The target is a putative pterin-4-alpha-carbinolamine dehydratase from an unclassified Armatimonadota bacterium: MERRKLDPHEIETMLPTLGGWSYNGEQIRKTFKFGSYKDGLVFAVAVGQLADRMDHHPDLFIGYQRVEVGLNTHDLGGISTFDFELARQIESLV

The starting binder is a nanobody (VHH): QVQLVESGGGLVQAGGSLRLSCAASGSISSLDIMGWYRQAPGKQREVVATSFSSGTTYYADSVKGRFTISRDNDKNTVDLQMNNLKPEDTADYYCRAYSVSSGGDVYEYWGQGTQVTVSS

In silico complex, binder last:
């Protein structure tokens, strides 16, 4: 997969393919909810492993029974193909 | 040294039911996420249902209301009850598990798969 920055039209077109993700101008983001705090921690650790495999890492906020995921590509100054690929892999966990 | 073994696949008429089972064996402390995935010929593997150890479950939209995932944390098993089966459900079905060790290592396991064929 080519690692490249996406323009705003590409982001708009690709977001619906993920289900429940939004773009705030800086990151693509989704909040995942869980029936227990522990399930959220387990999810966050699994996301970390996917991120390490890609050498591409999200921001994670672990709240009560929820995990907020934010993705962008700092060195490209925006959202990249890798942000969407990692989001897709995260979606395979749920 | 963990192996996942699926069972329960087979041929069934549309509208029928099957129950898939996945059992983990080997040296494990716990399986934190278990789930079922499927791959139809010529298509990419897709998530069907997942179950977190404390009870959270997720389902693909295409199976909601028809399939039910259940797990037994003591036996490290996960089952998939498939009702009102459709020809579109024809695929190889795979079990997947994630385990987080006491040292913080994360392990991912896949089974070898079981074939489900739904005839009209």
């Amino acid at each position: 997969m080519e690692r490249r920055k996406l323009d705003p039209h590409e982001i708009e077109t690709m977001l619906p393919t993920l289900g429940g993700w939004s773009y705030n101008g800086e990151q693509i983001r989704k909040t995942f909810k869980f029936g227990s705090y522990k399930d959220g921690l387990v999810f966050a650790v699994a996301v970390g492993q996917l991120a390490d495999r890609m050498d591409h890492h999200p921001d994670l906020f672990i709240g009560y029974q929820r995990v907020e995921v934010g993705l962008n590509t700092h060195d490209l100054g925006g959202i990249s193909t890798f942000d969407f690929e990692l989001a897709r892999q995260i979606e395979s966990l749920v | 040294q963990v192996q996942l073994v699926e069972s329960g696949g087979g041929l069934v008429q549309a509208g029928g039911s099957l129950r898939l089972s996945c059992a983990a064996s080997g040296s494990i402390s716990s399986l934190d996420i278990m789930g079922w995935y499927r791959q139809a010929p010529g298509k990419q593997r897709e998530v069907v249902a997942t179950s977190f150890s404390s009870g959270t479950t997720y389902y693909a939209d295409s199976v909601k209301g028809r399939f039910t995932i259940s797990r037994d944390n003591d036996k490290n098993t996960v089952d998939l009850q498939m009702n009102n089966l459709k020809p579109e459900d024809t695929a190889d079905y795979y079990c997947r598990a994630y385990s987080v060790s006491s040292g913080g290592d994360v392990y991912e396991y896949w089974g070898q798969g079981t074939q489900v064929t739904v005839s009209s």

The site centers on the target helix carrying D39, V42, F43, V45, A46, Q49 and R53. Beside it lie K33 on a strand, the F34 to S36 loop, and the end of the chain, E91 to V94. Residues are numbered sequentially along each chain, not by an antibody scheme.

Nothing here is measured in a lab: all structures and effects come from prediction. Each variant is built on and compared with the template, the best design so far, and its mutations are dropped unless it becomes the new template.

## Variant 1: Y98->F

Y98, in the binder's CDR3, packs against target A46 and L93. Under Y98->F, the predicted interface becomes neither stronger nor weaker. Phenylalanine keeps both contacts, suggesting that the hydroxyl adds little, although binder T56 loses its hydrogen bond to the backbone of target G35. The starting design remains the template.

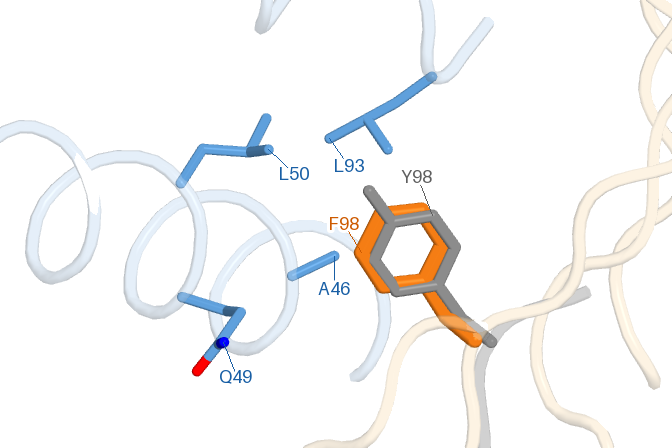
Y98->F near target A46, Q49, L50 and L93, with the old side chain gray, the new one orange and target residues blue. These views use one predicted model apiece and draw its polar contacts as dashes; the discussion ignores those that don't recur across predictions.

## Variant 2: R96->K

R96, in CDR3, hydrogen-bonds to target S92. What R96->K does is sharply reduce predicted binding, and the model cannot place the variant with confidence. Lysine keeps the positive charge, so arginine's longer reach or its flat, hydrogen-bonding guanidinium group probably matters.

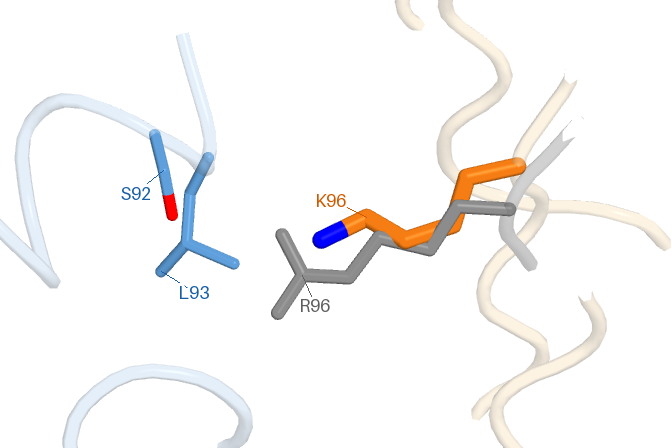
R96->K beside target S92 and L93.

## Variant 3: F52->R, V100->I, E108->W

F52, in CDR2, nestles among target F34, D39, V42, F43 and V94. In CDR3, V100 touches target V45 and E108 forms a salt bridge with target R53. Evaluated together for predicted binding, the mutations are strongly unfavorable. No reliable pose emerges. A charge in a largely hydrophobic pocket and a lost salt bridge are both plausible costs, but they cannot be separated.

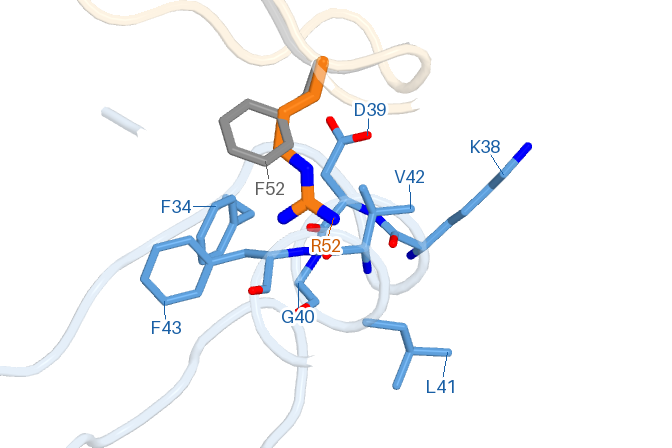
F52->R, overlaid on the template's pose, among target F34, D39, V42 and F43.

## Variant 4: T50->V, S54->R, V106->Q

In CDR2, T50 hydrogen-bonds to the backbone of target L93 and packs on L93 and V94, while S54 bonds to target D39 through both backbone and side chain. CDR3's V106 rests on target V45 and Q49.

The set is predicted to be strongly affinity-reducing, and its docking is uncertain. Valine lacks threonine's hydroxyl, arginine may crowd the CDR2 turn, and glutamine is more polar than the valine it replaces. Any of these could contribute.

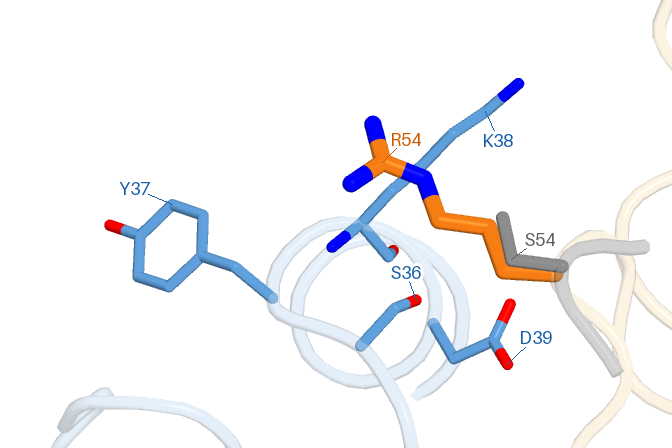
S54->R, overlaid on the template's pose, near target S36, Y37, K38 and D39.

## Variant 5: D32->Q, F52->L, Y58->W

D32, in CDR1, touches target V42, and F52 fills the pocket next to it. CDR2's Y58 hydrogen-bonds to the backbone of target K33 and lies against V94. This variant's modelled binding falls far below the template's, with no dependable structure to inspect. Leucine may underfill the pocket, though the other mutations could also be responsible.

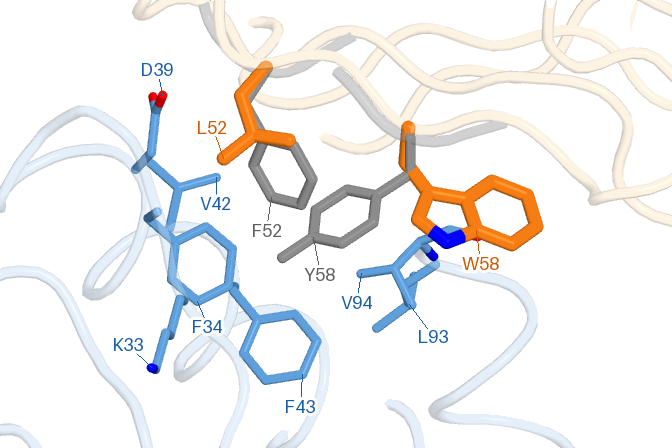
F52->L and Y58->W, overlaid on the template's pose, with target K33, F34, V42, F43 and V94.

## Variant 6: D32->S, T50->M, G55->K

Binder D32 contacts target V42, T50 holds the target's L93 and V94, and CDR2's G55 grazes target D39. Under these mutations, the predicted interface becomes much weaker, and the model settles on no clear pose. Methionine cannot replace threonine's hydroxyl, and lysine may restrict a turn that favors glycine, but no mutation is isolated here.

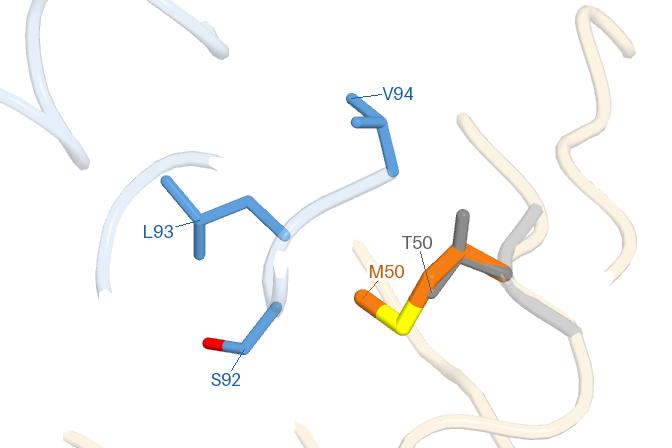
T50->M, overlaid on the template's pose, beside target S92, L93 and V94.

## Variant 7: V100->S

Binder V100 makes a hydrophobic contact with target V45. V100->S reduces predicted binding, and the placement becomes uncertain. A small, polar serine probably covers this nonpolar face of the helix less well than valine does.

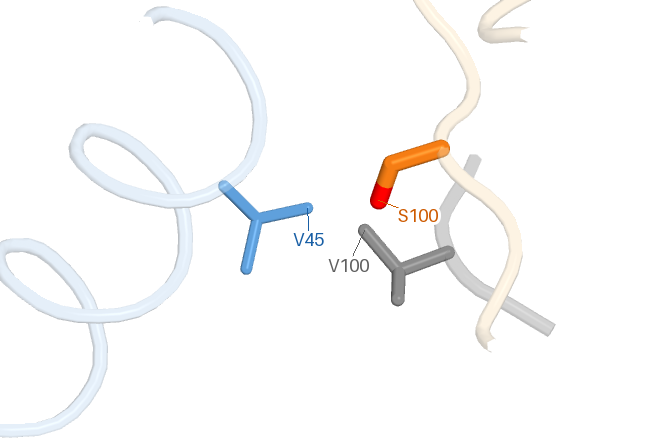
V100->S next to target V45.

## Variant 8: F52->S

This time the binder's pocket residue, F52, changes alone, giving up the ring that meets target F34, D39, V42, F43 and V94. The computed call on binding is strongly unfavorable. Although there is no trustworthy pose, the likely reason is simple: serine leaves most of a hydrophobic pocket empty.

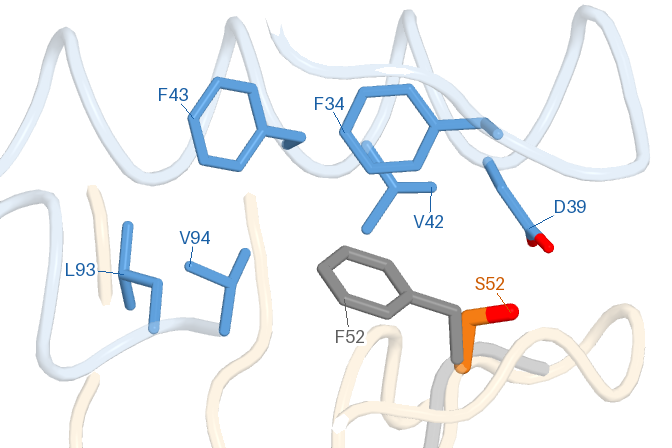
F52->S, overlaid on the template's pose, among target F34, D39, V42, F43, L93 and V94.

## Variant 9: T56->W

T56, in CDR2, packs on target F34 and D39, hydrogen-bonds to the backbone of G35, and bonds to D39 through both its own backbone and its hydroxyl. T56->W is predicted to lower affinity severely, leaving the binding mode unresolved. Tryptophan removes the hydroxyl and is probably too large for this niche.

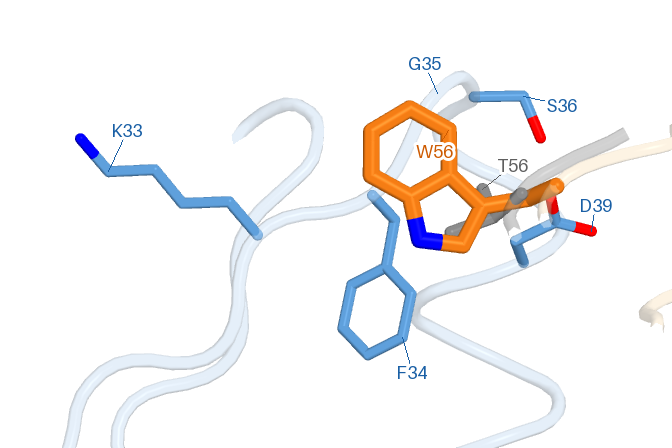
T56->W against target K33, F34, G35, S36 and D39.

## Variant 10: F52->V

Valine offers a small, branched hydrophobe in place of the binder ring that spans target F34, V42, F43 and V94. The variant underperforms the template by a wide margin in predicted binding and yields no credible pose. Taken with serine, this suggests that the pocket needs size and shape as well as hydrophobicity.

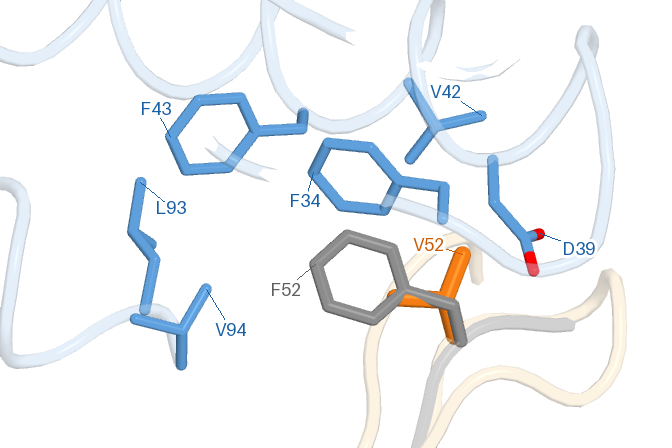
F52->V, overlaid on the template's pose, among target F34, D39, V42, F43, L93 and V94.

## Variant 11: T56->M

A flexible, nonpolar chain replaces the binder threonine that links target F34, G35 and D39. Under T56->M, the modelled interface becomes weaker, and the pose is again in doubt. The drop is smaller than with tryptophan, perhaps because methionine can bend aside, but neither supplies a hydroxyl for D39.

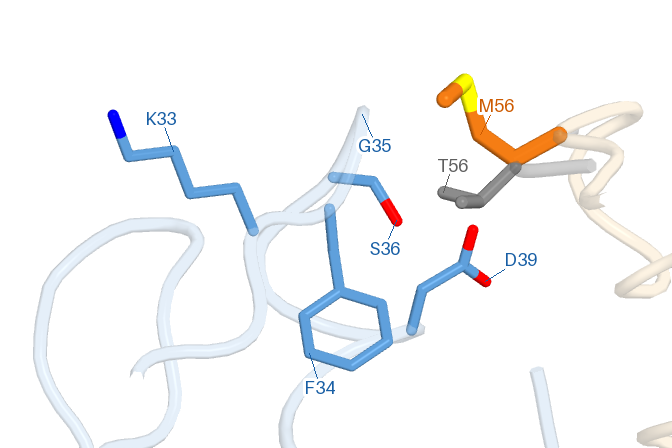
T56->M against target K33, F34, G35, S36 and D39.

## Variant 12: D32->N

Binder D32 holds a negative charge against the hydrophobic target V42. What D32->N does is greatly boost predicted binding, and this variant becomes the template.

N32 only brushes V42, but neighboring binder L31 now packs on target K38 and V42, while binder S54 loses its side-chain bond to D39. Removing a charge near V42 and the acidic D39 may let CDR1 settle more comfortably. The earlier glutamine and serine also removed it, but came with other mutations that could mask any benefit.

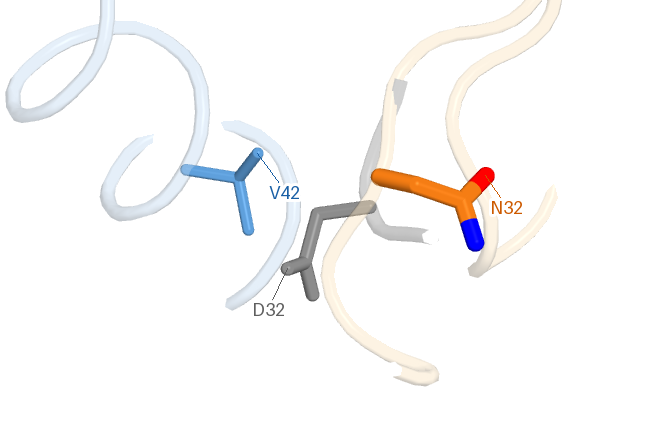
D32->N beside target V42.

## Variant 13: Y58->K, Y98->L, V100->I

In the template, Y58 contacts the target's K33 backbone and V94, Y98 packs on target L93, and V100 on target V45. The predicted effect on binding is favorable, and all three mutations join the template.

K58 keeps tyrosine's contacts, L98 only skims target A46 and L93, and I100 reaches V42 as well as V45. Elsewhere in the binder, N32 and F52 gain packing on V42, and the V106 backbone gains a hydrogen bond to target Q49. Binder L31 loses its recent contacts, and T50 stops packing on V94. Better coverage of the helix may explain the gain, but the credit belongs to the set.

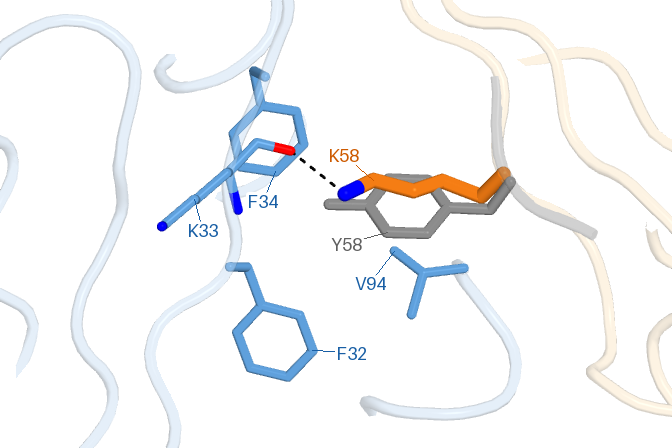
Y58->K near target F32, K33, F34 and V94.

## Variant 14: S53->R, S54->V, K58->Y

In CDR2, S53 lightly touches target D39, the S54 backbone bonds to D39, and K58 meets target K33 and V94. The combination is predicted to be strongly affinity-reducing, with no convincing pose. Since earlier templates carry tyrosine at 58, suspicion falls more on the added bulk at 53 and 54.

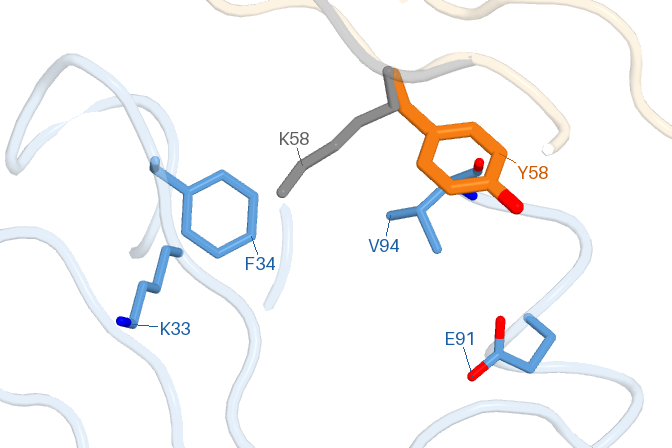
K58->Y, overlaid on the template's pose, near target K33, F34, E91 and V94.

## Variant 15: D105->T

D105, in CDR3, makes only glancing contact with target Q49. The D105->T variant's predicted binding roughly matches the template's, so the template stays. Threonine touches Q49 just as lightly, suggesting a peripheral position where the charge matters little.

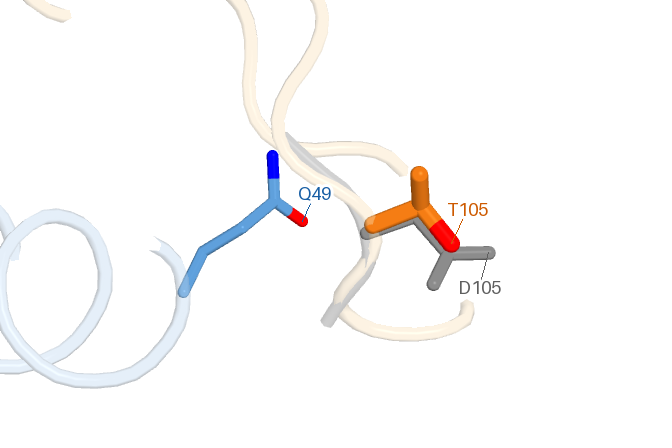
D105->T beside target Q49.

## Variant 16: F52->M, S54->A, L98->F

Binder F52 occupies the pocket, S54 offers its backbone to target D39, and L98 sits loosely by target A46 and L93. Under these mutations, the predicted interface becomes far weaker.

M52 keeps most pocket contacts but misses V94. A54 retains the backbone bond and touches target K38, and F98 packs on L93. Binder Y37, T50 and K58 gain packing on target S92, V94 and F34, respectively, but T50 loses its hydrogen bond to the L93 backbone. That loss and the missing ring at 52 may outweigh the new contacts, though no single mutation can be blamed.

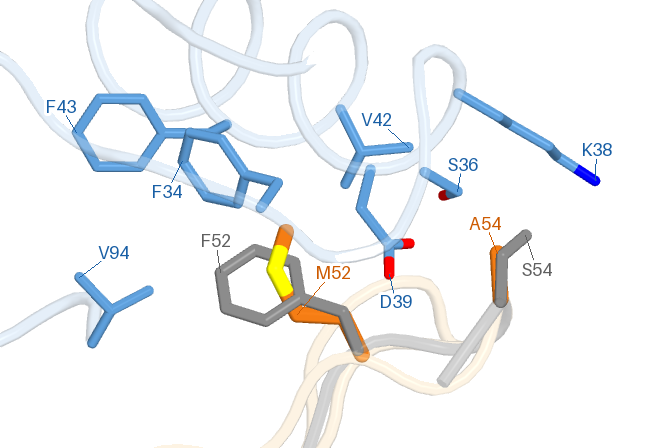
F52->M and S54->A near target F34, K38, D39, V42, F43 and V94.

## Variant 17: T56->S

Serine keeps the hydroxyl but drops the methyl of binder T56, which engages target F34, G35 and D39. This small change cuts predicted binding steeply.

S56 keeps only a side-chain bond to D39. In the binder, F52 loses target F43, T50 trades its L93 bond for packing on V94, S54 bonds to D39 by side chain instead of backbone, and R96 gains a bond to the L93 backbone. With both larger and smaller replacements faring worse, the niche seems to need threonine's hydroxyl and branched shape together.

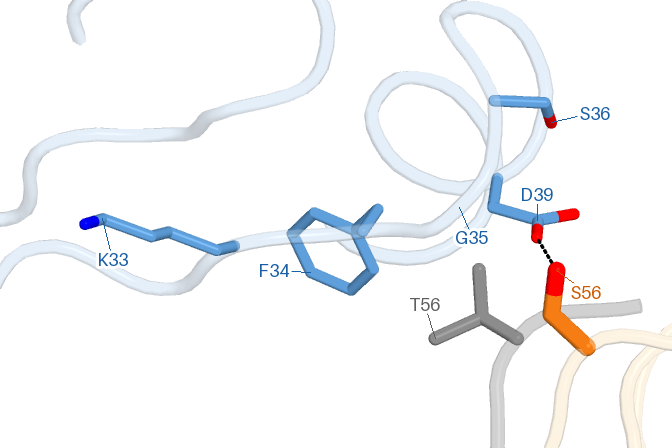
T56->S against target K33, F34, G35, S36 and D39.

## Variant 18: S54->G

Binder S54 now hydrogen-bonds to target D39 only through its backbone. Evaluated for predicted binding, S54->G is favorable, and it enters the template. G54 keeps the same bond, so the contacts do not explain the gain. Glycine may let the turn curl around D39 with less strain, which would fit the poorer variants carrying arginine, valine or alanine here, though each has other mutations.

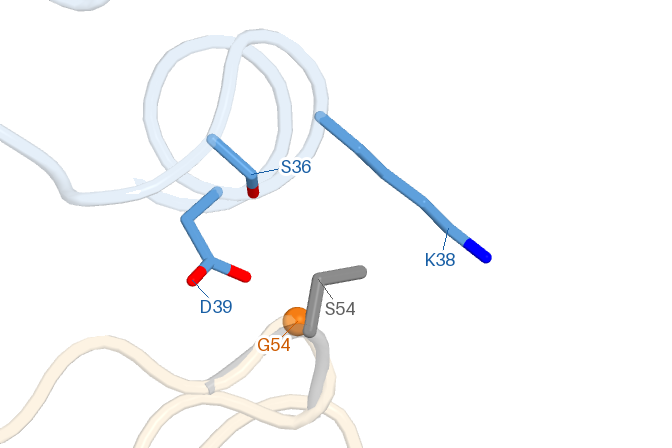
S54->G near target S36, K38 and D39.

## Variant 19: F52->L, S53->N, I100->E

Binder F52 fills the pocket, S53 lies just within reach of target D39, and I100 covers target V42 and V45. The set is predicted to weaken affinity greatly, and the model finds no firm placement. A smaller pocket residue and a charge against two valines are both likely costs, although their shares are unknown.

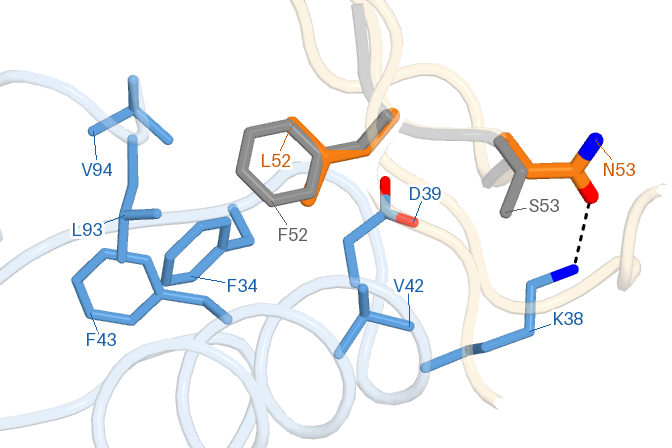
F52->L and S53->N near target F34, K38, D39, V42, F43 and V94.

## The resulting design

The best design is variant 18, which carries D32->N, S54->G, Y58->K, Y98->L and V100->I. Its interface is confidently modelled, and its predicted binding is far better than the starting design's.

Its sequence is: QVQLVESGGGLVQAGGSLRLSCAASGSISSLNIMGWYRQAPGKQREVVATSFSGGTTKYADSVKGRFTISRDNDKNTVDLQMNNLKPEDTADYYCRALSISSGGDVYEYWGQGTQVTVSS

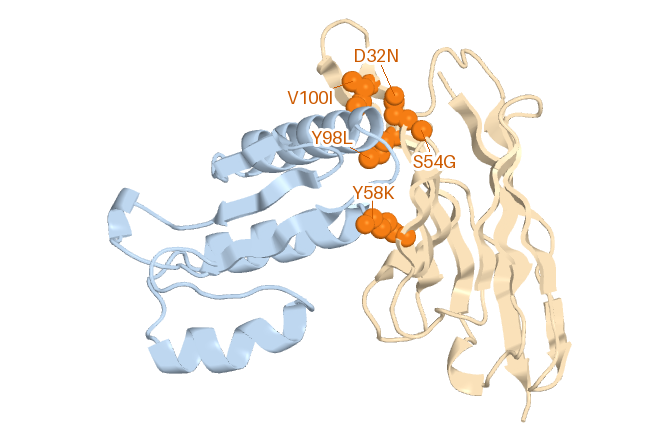
The final complex, with the target pale blue, the binder pale orange and the side chains that differ from the start as orange spheres.

## What this target wants

The predictions favor a binder anchored by CDR2. Phenylalanine at 52 fills the pocket formed by target F34, V42, F43 and V94, and threonine at 56 combines packing with hydrogen bonds to target G35 and D39. Glycines at 54 and 55 present their backbones to D39 as well.

Along the target helix, the predictions favor neutral asparagine over aspartate at binder 32, with hydrophobic I33, I100 and V106 covering target V42 and V45. At the end of the target chain, they favor keeping binder R96, while framework Y37 and CDR2's T50 bond to the backbones of target S92 and L93. Binder positions 58, 98 and 105 appear more tolerant.

They argue against shrinking F52, replacing T56, swapping R96 for lysine or putting a small polar residue at 100. Bulk at 53 to 55 also looks risky, though that evidence comes only from combined mutations.